# Side-chain replacements in a minibinder against hydroxyacylglutathione hydrolase

The target was an archaeal hydroxyacylglutathione hydrolase.

Target sequence: MTIHKLAENLWQIDFSLFGSCVYLFKYKKKNILVDTGAKWNFLELKKSLEELKTPAEKIDLVILTHGHFDHVGNISLFKNAKIYGSDKDFSRKENILDIKELNLPGVVLIETPGHSKGGVCLWFPKEKILFSGDTLFHRGIIGRTDIPGSNPSDMRKSLEKLTKLDFKILCPCHI

Starting binder sequence: DEERELRRFKRAYKGFRRFLYRRALLGLLGIPLGRNYRRAYREYKRAERVVRRYFKKHGFDFEEFRNSI

Predicted structure:
Amino acid sequence: MTIHKLAENLWQIDFSLFGSCVYLFKYKKKNILVDTGAKWNFLELKKSLEELKTPAEKIDLVILTHGHFDHVGNISLFKNAKIYGSDKDFSRKENILDIKELNLPGVVLIETPGHSKGGVCLWFPKEKILFSGDTLFHRGIIGRTDIPGSNPSDMRKSLEKLTKLDFKILCPCHI
Amino acid sequence: DEERELRRFKRAYKGFRRFLYRRALLGLLGIPLGRNYRRAYREYKRAERVVRRYFKKHGFDFEEFRNSI
């Protein structure tokens, strides 16, 4: 695995095997994790968090960008965290709170269906950080819309929402 | 050995993903796949075979993976 420091309080965890990138964002006294990788990323995720002096027990919030298996594979590792995701991708009975109920000062939730029905992006306007999940990648590459549960028309509308943002740091889940 | 297998998988995975993302993007924009599609498709199928074999060997669901990226 590789840990990239993207800002003073922001790290990207990039795994050796396929899996979503995972982000550790220390923000307003909370340890926030964005996505959890695939099941097979478990050992590298756990080791990366220990290397960052932020073991799984210290994660306060887990935010899931969408419900694909390579983003949700290690939710059970975070026993002390509140876990948020869109109710269009997750069942409420899964102990996953609705992302629309997230109360985190300074974040703007942007619903970005297209790659999945419940895709979301997190926009931090002051920090100019965009967590784009599988909607927008570096160099204008976009998430696939030719898979089950995807919708190209939704993706076009979602991408229009993102073109207005002046982000300085893009945090996509695949690189 | 495992390190060599992992490097082979990583290389195949990148080519496999690149083709799928390009095909999906061009389809979204209504743009034809181009005159080198047949060669690109053959390279994609070779990469897919490596990724499928790796997933089978390690007990991972290839179709779930393909439908998630």

All structures and binding outcomes here were predicted by computer, not measured.

## Helix 1 and the contacts of helices 2 and 3

The first mutant combined p.Arg17Gln, p.Tyr21Glu and p.Glu64Met, and was expected to be a weaker binder than the start, which remained the incumbent. The binder's Arg17 had hydrogen-bonded to the backbone of target Ile175, its Tyr21 had rested against target Phe137, Ile141 and Arg144, and its Glu64 had met target Phe69. The mutant could not be placed reliably, leaving the cause unresolved.

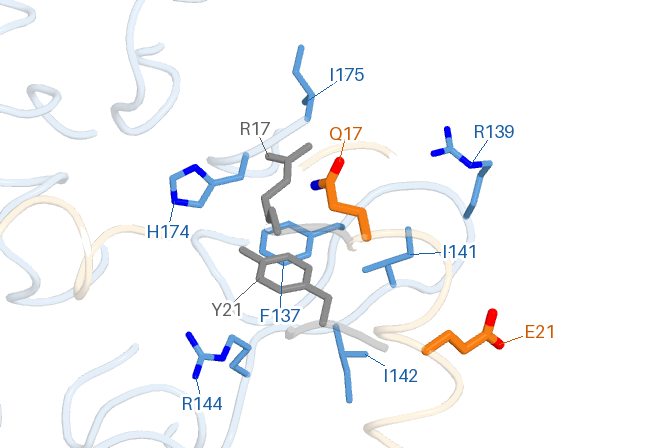
Replacements p.Tyr21Glu and p.Arg17Gln, laid onto the earlier pose near target Phe137, Arg144 and Ile175, with old side chains gray, new ones orange and target residues blue. Only one of the repeated predictions is pictured each time, with dashes for its possible hydrogen bonds; a bond that most other predictions lack is treated as absent in the text.

Together, p.Tyr54Ser, p.Phe55Leu and p.Ser68His came out behind in the prediction. On helix 2, Tyr54 and Phe55 had covered target Leu17 and Trp40, while Ser68 on helix 3 had nestled against target His68 and Phe69. Lost aromatic surface or crowding at position 68 may have mattered, but no dependable structure emerged.

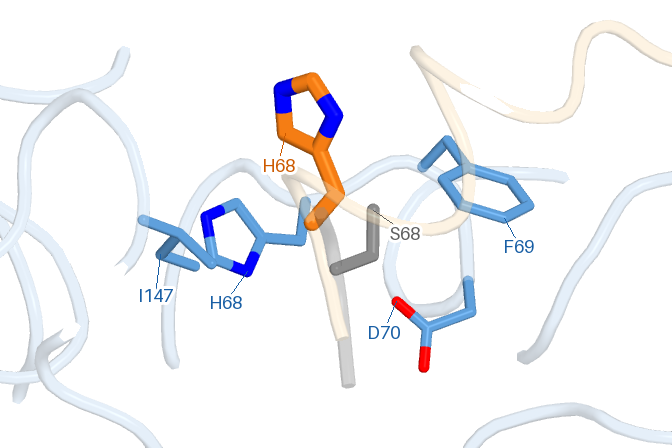
The binder's p.Ser68His beside target His68, Phe69 and Asp70.

With p.Arg66Tyr alone, the design was expected to be a much stronger binder and became the incumbent. Arg66 on helix 3 had offered only a backbone hydrogen bond to target Arg144. Tyrosine kept it, added a side-chain hydrogen bond and lay against that arginine, plausibly also relieving repulsion between positive charges. Elsewhere, binder Phe55 and Phe60 gained contact with target Phe18, while binder Ile69 lost it and Phe55 left target Trp40.

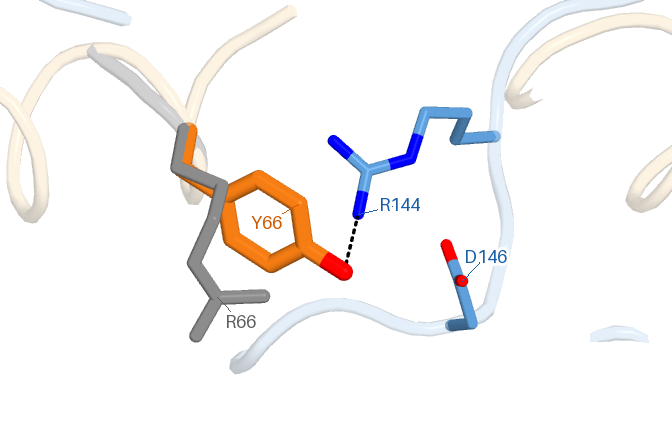
Replacement p.Arg66Tyr with target Arg144 and Asp146.

The combination of p.Arg22Asn, p.Ala24Ser and p.Val51Ile was predicted to be tolerated, without a gain, and was not kept. Like alanine, Ser24 lay against target Arg144, and it added a hydrogen bond to the backbone of target Thr145. Binder positions 22 and 51 had no lasting contact with the target before or after.

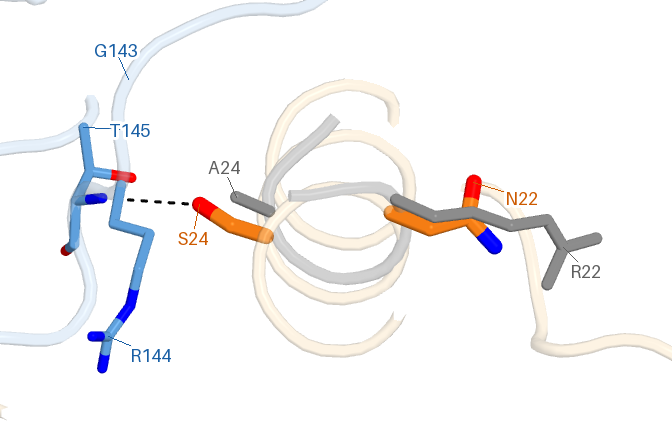
Replacements p.Ala24Ser and p.Arg22Asn with target Gly143, Arg144 and Thr145.

## The aromatic patch and the Arg156 edge

Pairing p.Phe60Ser with p.Phe65Ile was predicted to be severely damaging. Phe60, in a binder loop, had contacted target Leu17, Phe18 and Trp40, and binder Phe65 had bridged target Phe18 and Phe69. A small polar serine would probably cover this hydrophobic patch poorly, although the complex was too uncertain to inspect and neither replacement was tested alone.

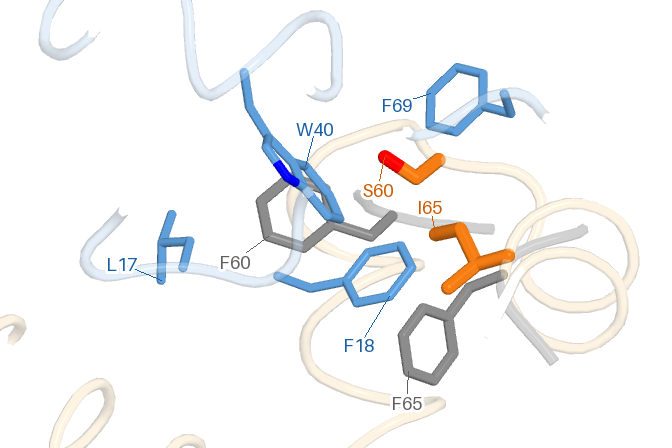
Replacements p.Phe65Ile and p.Phe60Ser among target Leu17, Phe18, Trp40 and Phe69.

A mutant carrying p.Leu28Glu and p.Asn67Phe was expected to be a weaker binder. Leu28 on helix 1 had touched target Ile142, Pro152 and Arg156, its backbone hydrogen-bonding to the last. Glutamate instead formed a salt bridge with Arg156 and bonded to that residue's backbone, but lost Pro152. Binder Phe67 retained target Pro148 and added Ile147. The new contacts did not explain the decline, though partly burying a charge may have been costly.

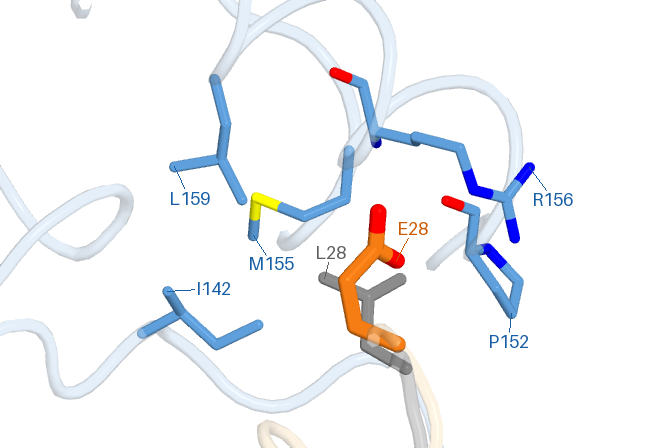
Replacement p.Leu28Glu near target Ile142, Pro152 and Arg156.

On helix 3, p.Glu64Gln with p.Phe65Leu came out ahead in the prediction, and both were carried forward. Gln64 preserved the contact with target Phe69, whereas Leu65 kept target Phe18 and gave up Phe69. The contacts offered no clear reason for the gain. Removing a charge beside an aromatic ring, or an easier fit for leucine, could have contributed.

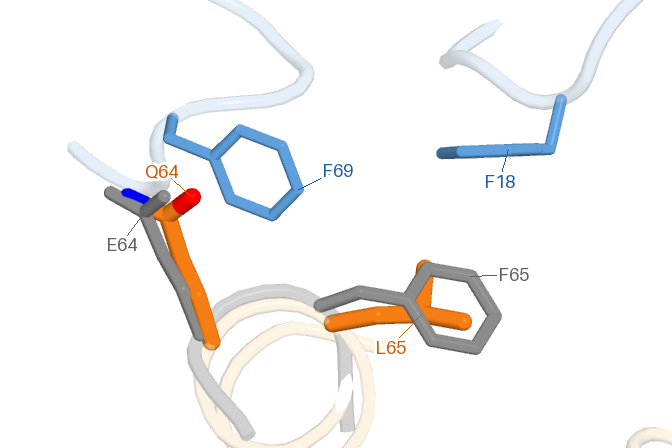
Replacements p.Phe65Leu and p.Glu64Gln beside target Phe18 and Phe69.

## Helix 1 along the Arg144 loop

Introducing p.Arg23His and p.Ala24Trp put the design far behind in the prediction. In the incumbent, Arg23 formed a salt bridge with target Asp146, and Ala24 sat against target Arg144. Mostly neutral histidine would probably weaken that bridge, and tryptophan might not fit so near the loop. There was no trustworthy model of the complex to check either idea.

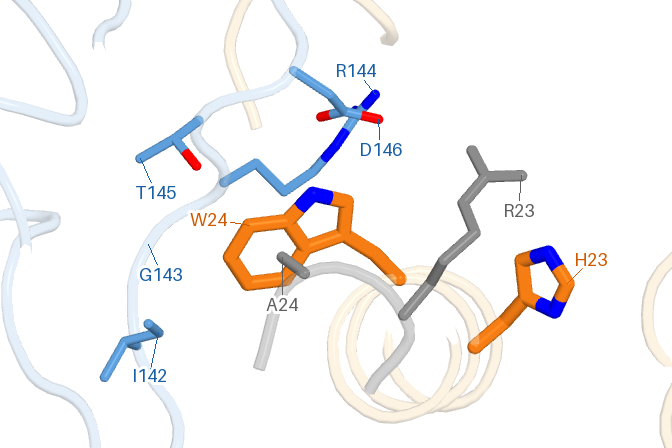
Replacements p.Ala24Trp and p.Arg23His along target Ile142 to Asp146.

The set p.Arg18Leu, p.Ala24Ser and p.Gly27Arg was predicted to be advantageous and gave the next incumbent. Binder positions 18 and 27, previously without stable contacts, now grazed target Ile141 and Asp146, respectively. Ser24 traded alanine's packing against target Arg144 for light contact along Ile142 to Asp146, and binder Tyr21 reached target His174. Several small adjustments may have added up, since the same serine had brought no gain in different company.

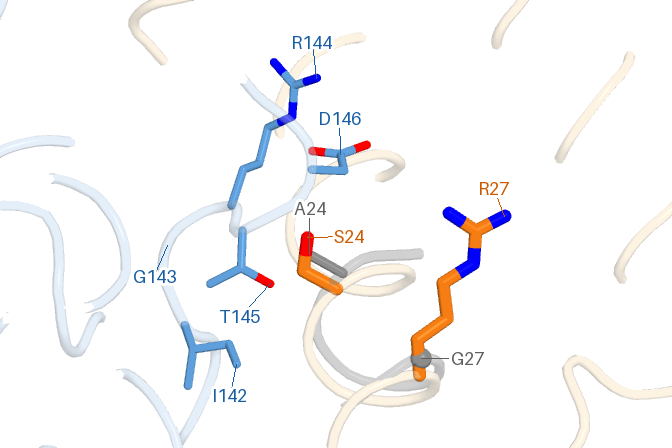
Replacements p.Ala24Ser and p.Gly27Arg along target Ile142 to Asp146.

With p.Lys10Tyr, p.Tyr21Arg and p.Leu28Ala, the mutant was expected to be a much weaker binder. Binder Lys10 had only brushed target Ser16, but Tyr21 and Leu28 had been well seated, against target residues including Ile141 and Ile142, respectively. Arginine at 21 might repel target Arg144, and alanine at 28 would offer less hydrophobic surface. Both remained inferences, as the mutant's placement was uncertain.

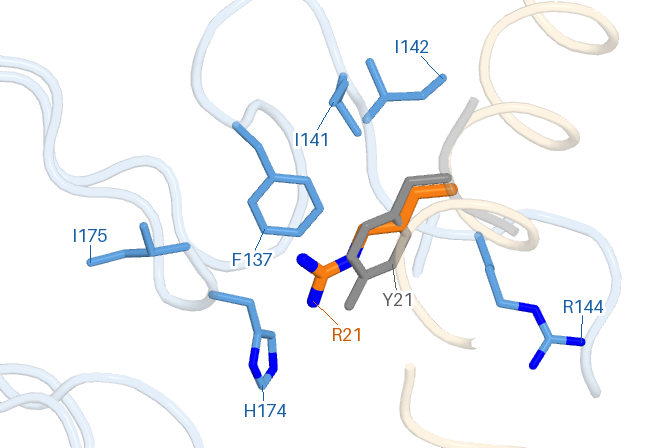
Replacement p.Tyr21Arg near target Phe137, Ile141, Arg144 and His174.

On its own, p.Tyr21Glu came out about level in the prediction, so the incumbent stayed. Glutamate held on to target Phe137 and Ile141 but lost Arg144 and His174, and binder Tyr66 lost a hydrogen bond to target Arg144. Perhaps in compensation, binder Arg17, Leu18 and Ser24 settled against target His174, Ile141 and Arg144, respectively. The ring was thus dispensable in this background, a warning against blaming this replacement alone for the first mutant's decline.

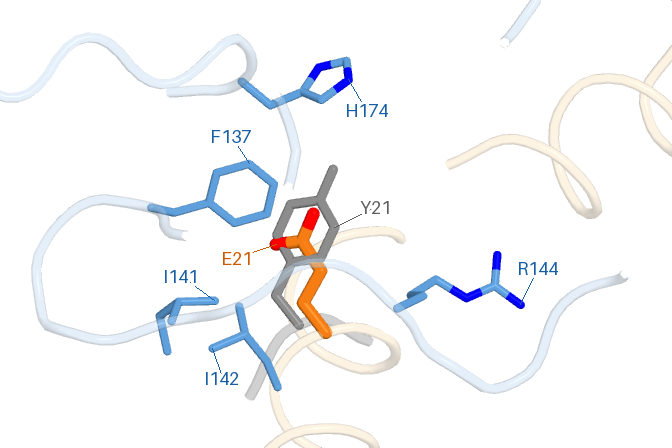
Replacement p.Tyr21Glu near target Phe137, Ile141, Arg144 and His174.

## The His68 and Phe69 loop and the helix 1 face

Combining p.Tyr13Phe, p.Gln64Ile and p.Ser68Tyr was predicted to be highly damaging. Phe13 still met target Phe18, but Ile64 lost target Phe69. Tyr68 lay against target Phe18, His68 and Phe69, without the backbone hydrogen bonds that serine had made to target His68 and His115. Binder Phe9, Tyr54 and Phe55 lost contacts with target Leu17 or Phe18, while binder Leu65 gained target Trp40 and Ile69 gained target Phe18. The bulky ring at 68 may have shifted the binder.

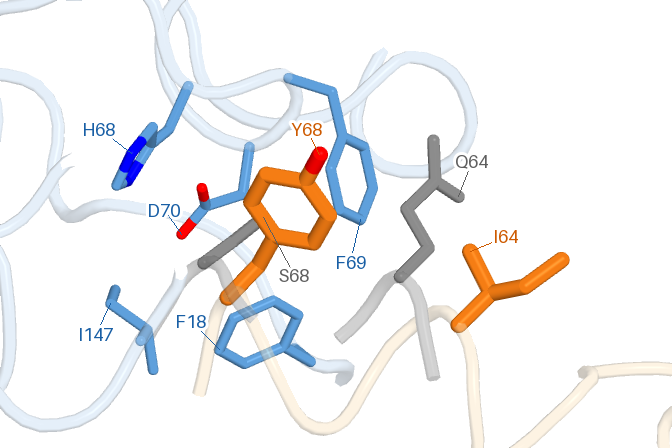
Replacements p.Ser68Tyr and p.Gln64Ile with target Phe18, His68 and Phe69.

The mutant bearing p.Ser24Leu, p.Leu28Trp and p.Gln64Ile came out far behind in the prediction. Ser24 had skimmed the target's Arg144 loop, Leu28 had fitted against target Ile142 and Arg156, and Gln64 had touched target Phe69. No reliable arrangement was found. Larger side chains could have crowded helix 1, but Ile64, shared with the previous mutant, was also suspect.

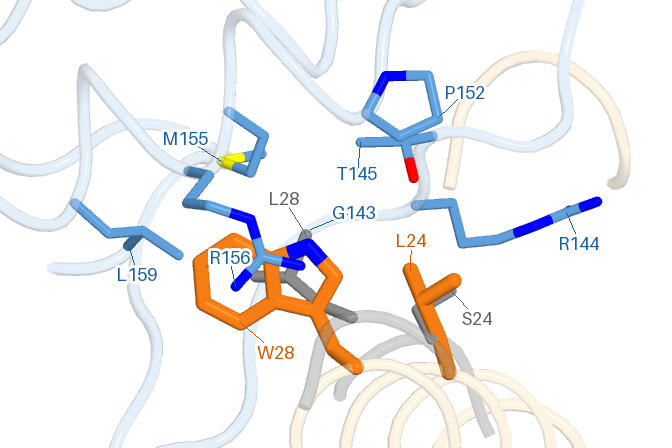
Replacements p.Leu28Trp and p.Ser24Leu with target Arg144, Pro152 and Arg156.

As a group, p.Arg17Met, p.Gln64Leu and p.Ser68Thr were predicted to be tolerated, leaving the incumbent in place. Met17 gave up faint contacts with target His174 and Ile175, and Leu64 maintained contact with target Phe69. Thr68 kept serine's packing and its backbone bond to target His68, but not the one to His115. Binder Tyr66 also lost a hydrogen bond to target Arg144. Threonine was apparently small enough for this site.

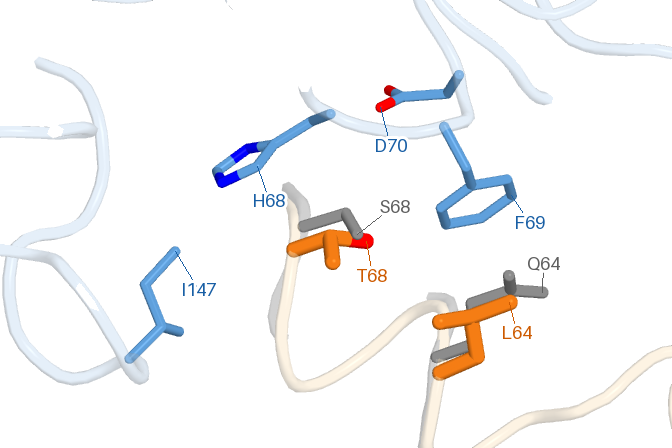
Replacements p.Ser68Thr and p.Gln64Leu with target His68, Phe69 and Asp70.

The single replacement p.Ser24Asn left predicted binding about unchanged and was not adopted. Where serine had made only glancing contact, asparagine leaned on target Arg144 and hydrogen-bonded to the backbones of target Gly143 and Thr145 and to the Thr145 side chain. Binder Tyr21 lost target His174. The new bonds may only have repaid the cost of stripping water from the amide.

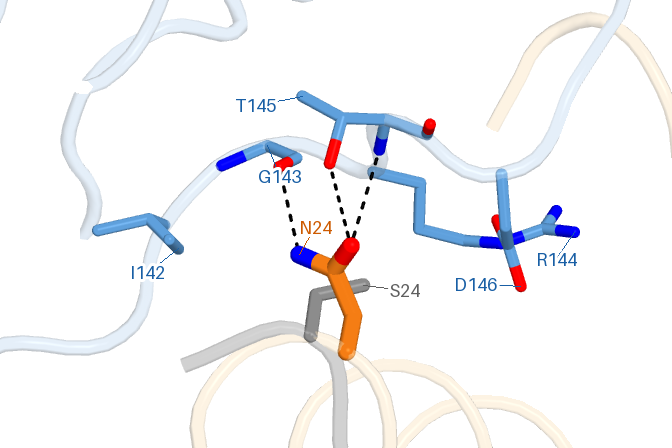
Replacement p.Ser24Asn along target Ile142 to Asp146.

## The whole interface

The best design carried p.Arg18Leu, p.Ala24Ser, p.Gly27Arg, p.Glu64Gln, p.Phe65Leu and p.Arg66Tyr. It was expected to be a much stronger binder than the start, and its interface was modelled with confidence.

Final binder sequence: DEERELRRFKRAYKGFRLFLYRRSLLRLLGIPLGRNYRRAYREYKRAERVVRRYFKKHGFDFEQLYNSI

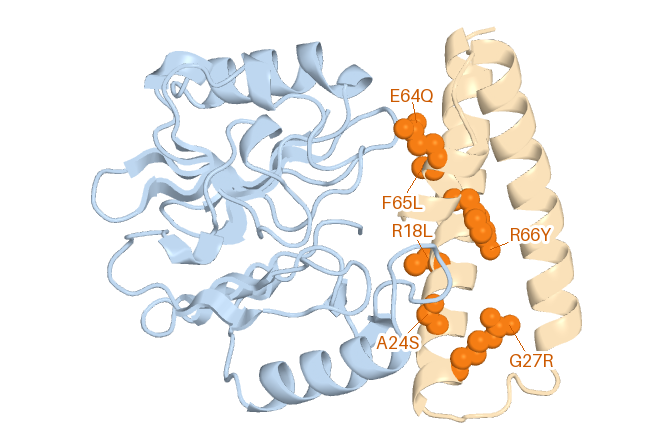
The final complex, with the target pale blue, the binder pale orange and side chains that differ from the start as orange spheres.

The predictions favored hydrophobic cover over target Leu17, Phe18 and Trp40, supplied by binder Phe9, Tyr13, Tyr54, Phe55, Phe60 and Leu65. Opposite target Arg144, they preferred tyrosine to arginine at binder position 66, the only gain traced to one replacement. They also favored keeping binder Leu28 against target Ile142 and Arg156, a compact residue at 24 (alanine, serine or asparagine), and serine or threonine at 68. Position 64 accepted glutamine or leucine, and position 21 tyrosine or glutamate.

The predictions disfavored mutants with bulky residues at 24 or 68, isoleucine at 64, any tested substitute for Leu28, or lost rings at 54, 55 and 60, although all these warnings came from combined replacements. Extra hydrogen bonds or a new salt bridge did not by themselves ensure better predicted binding.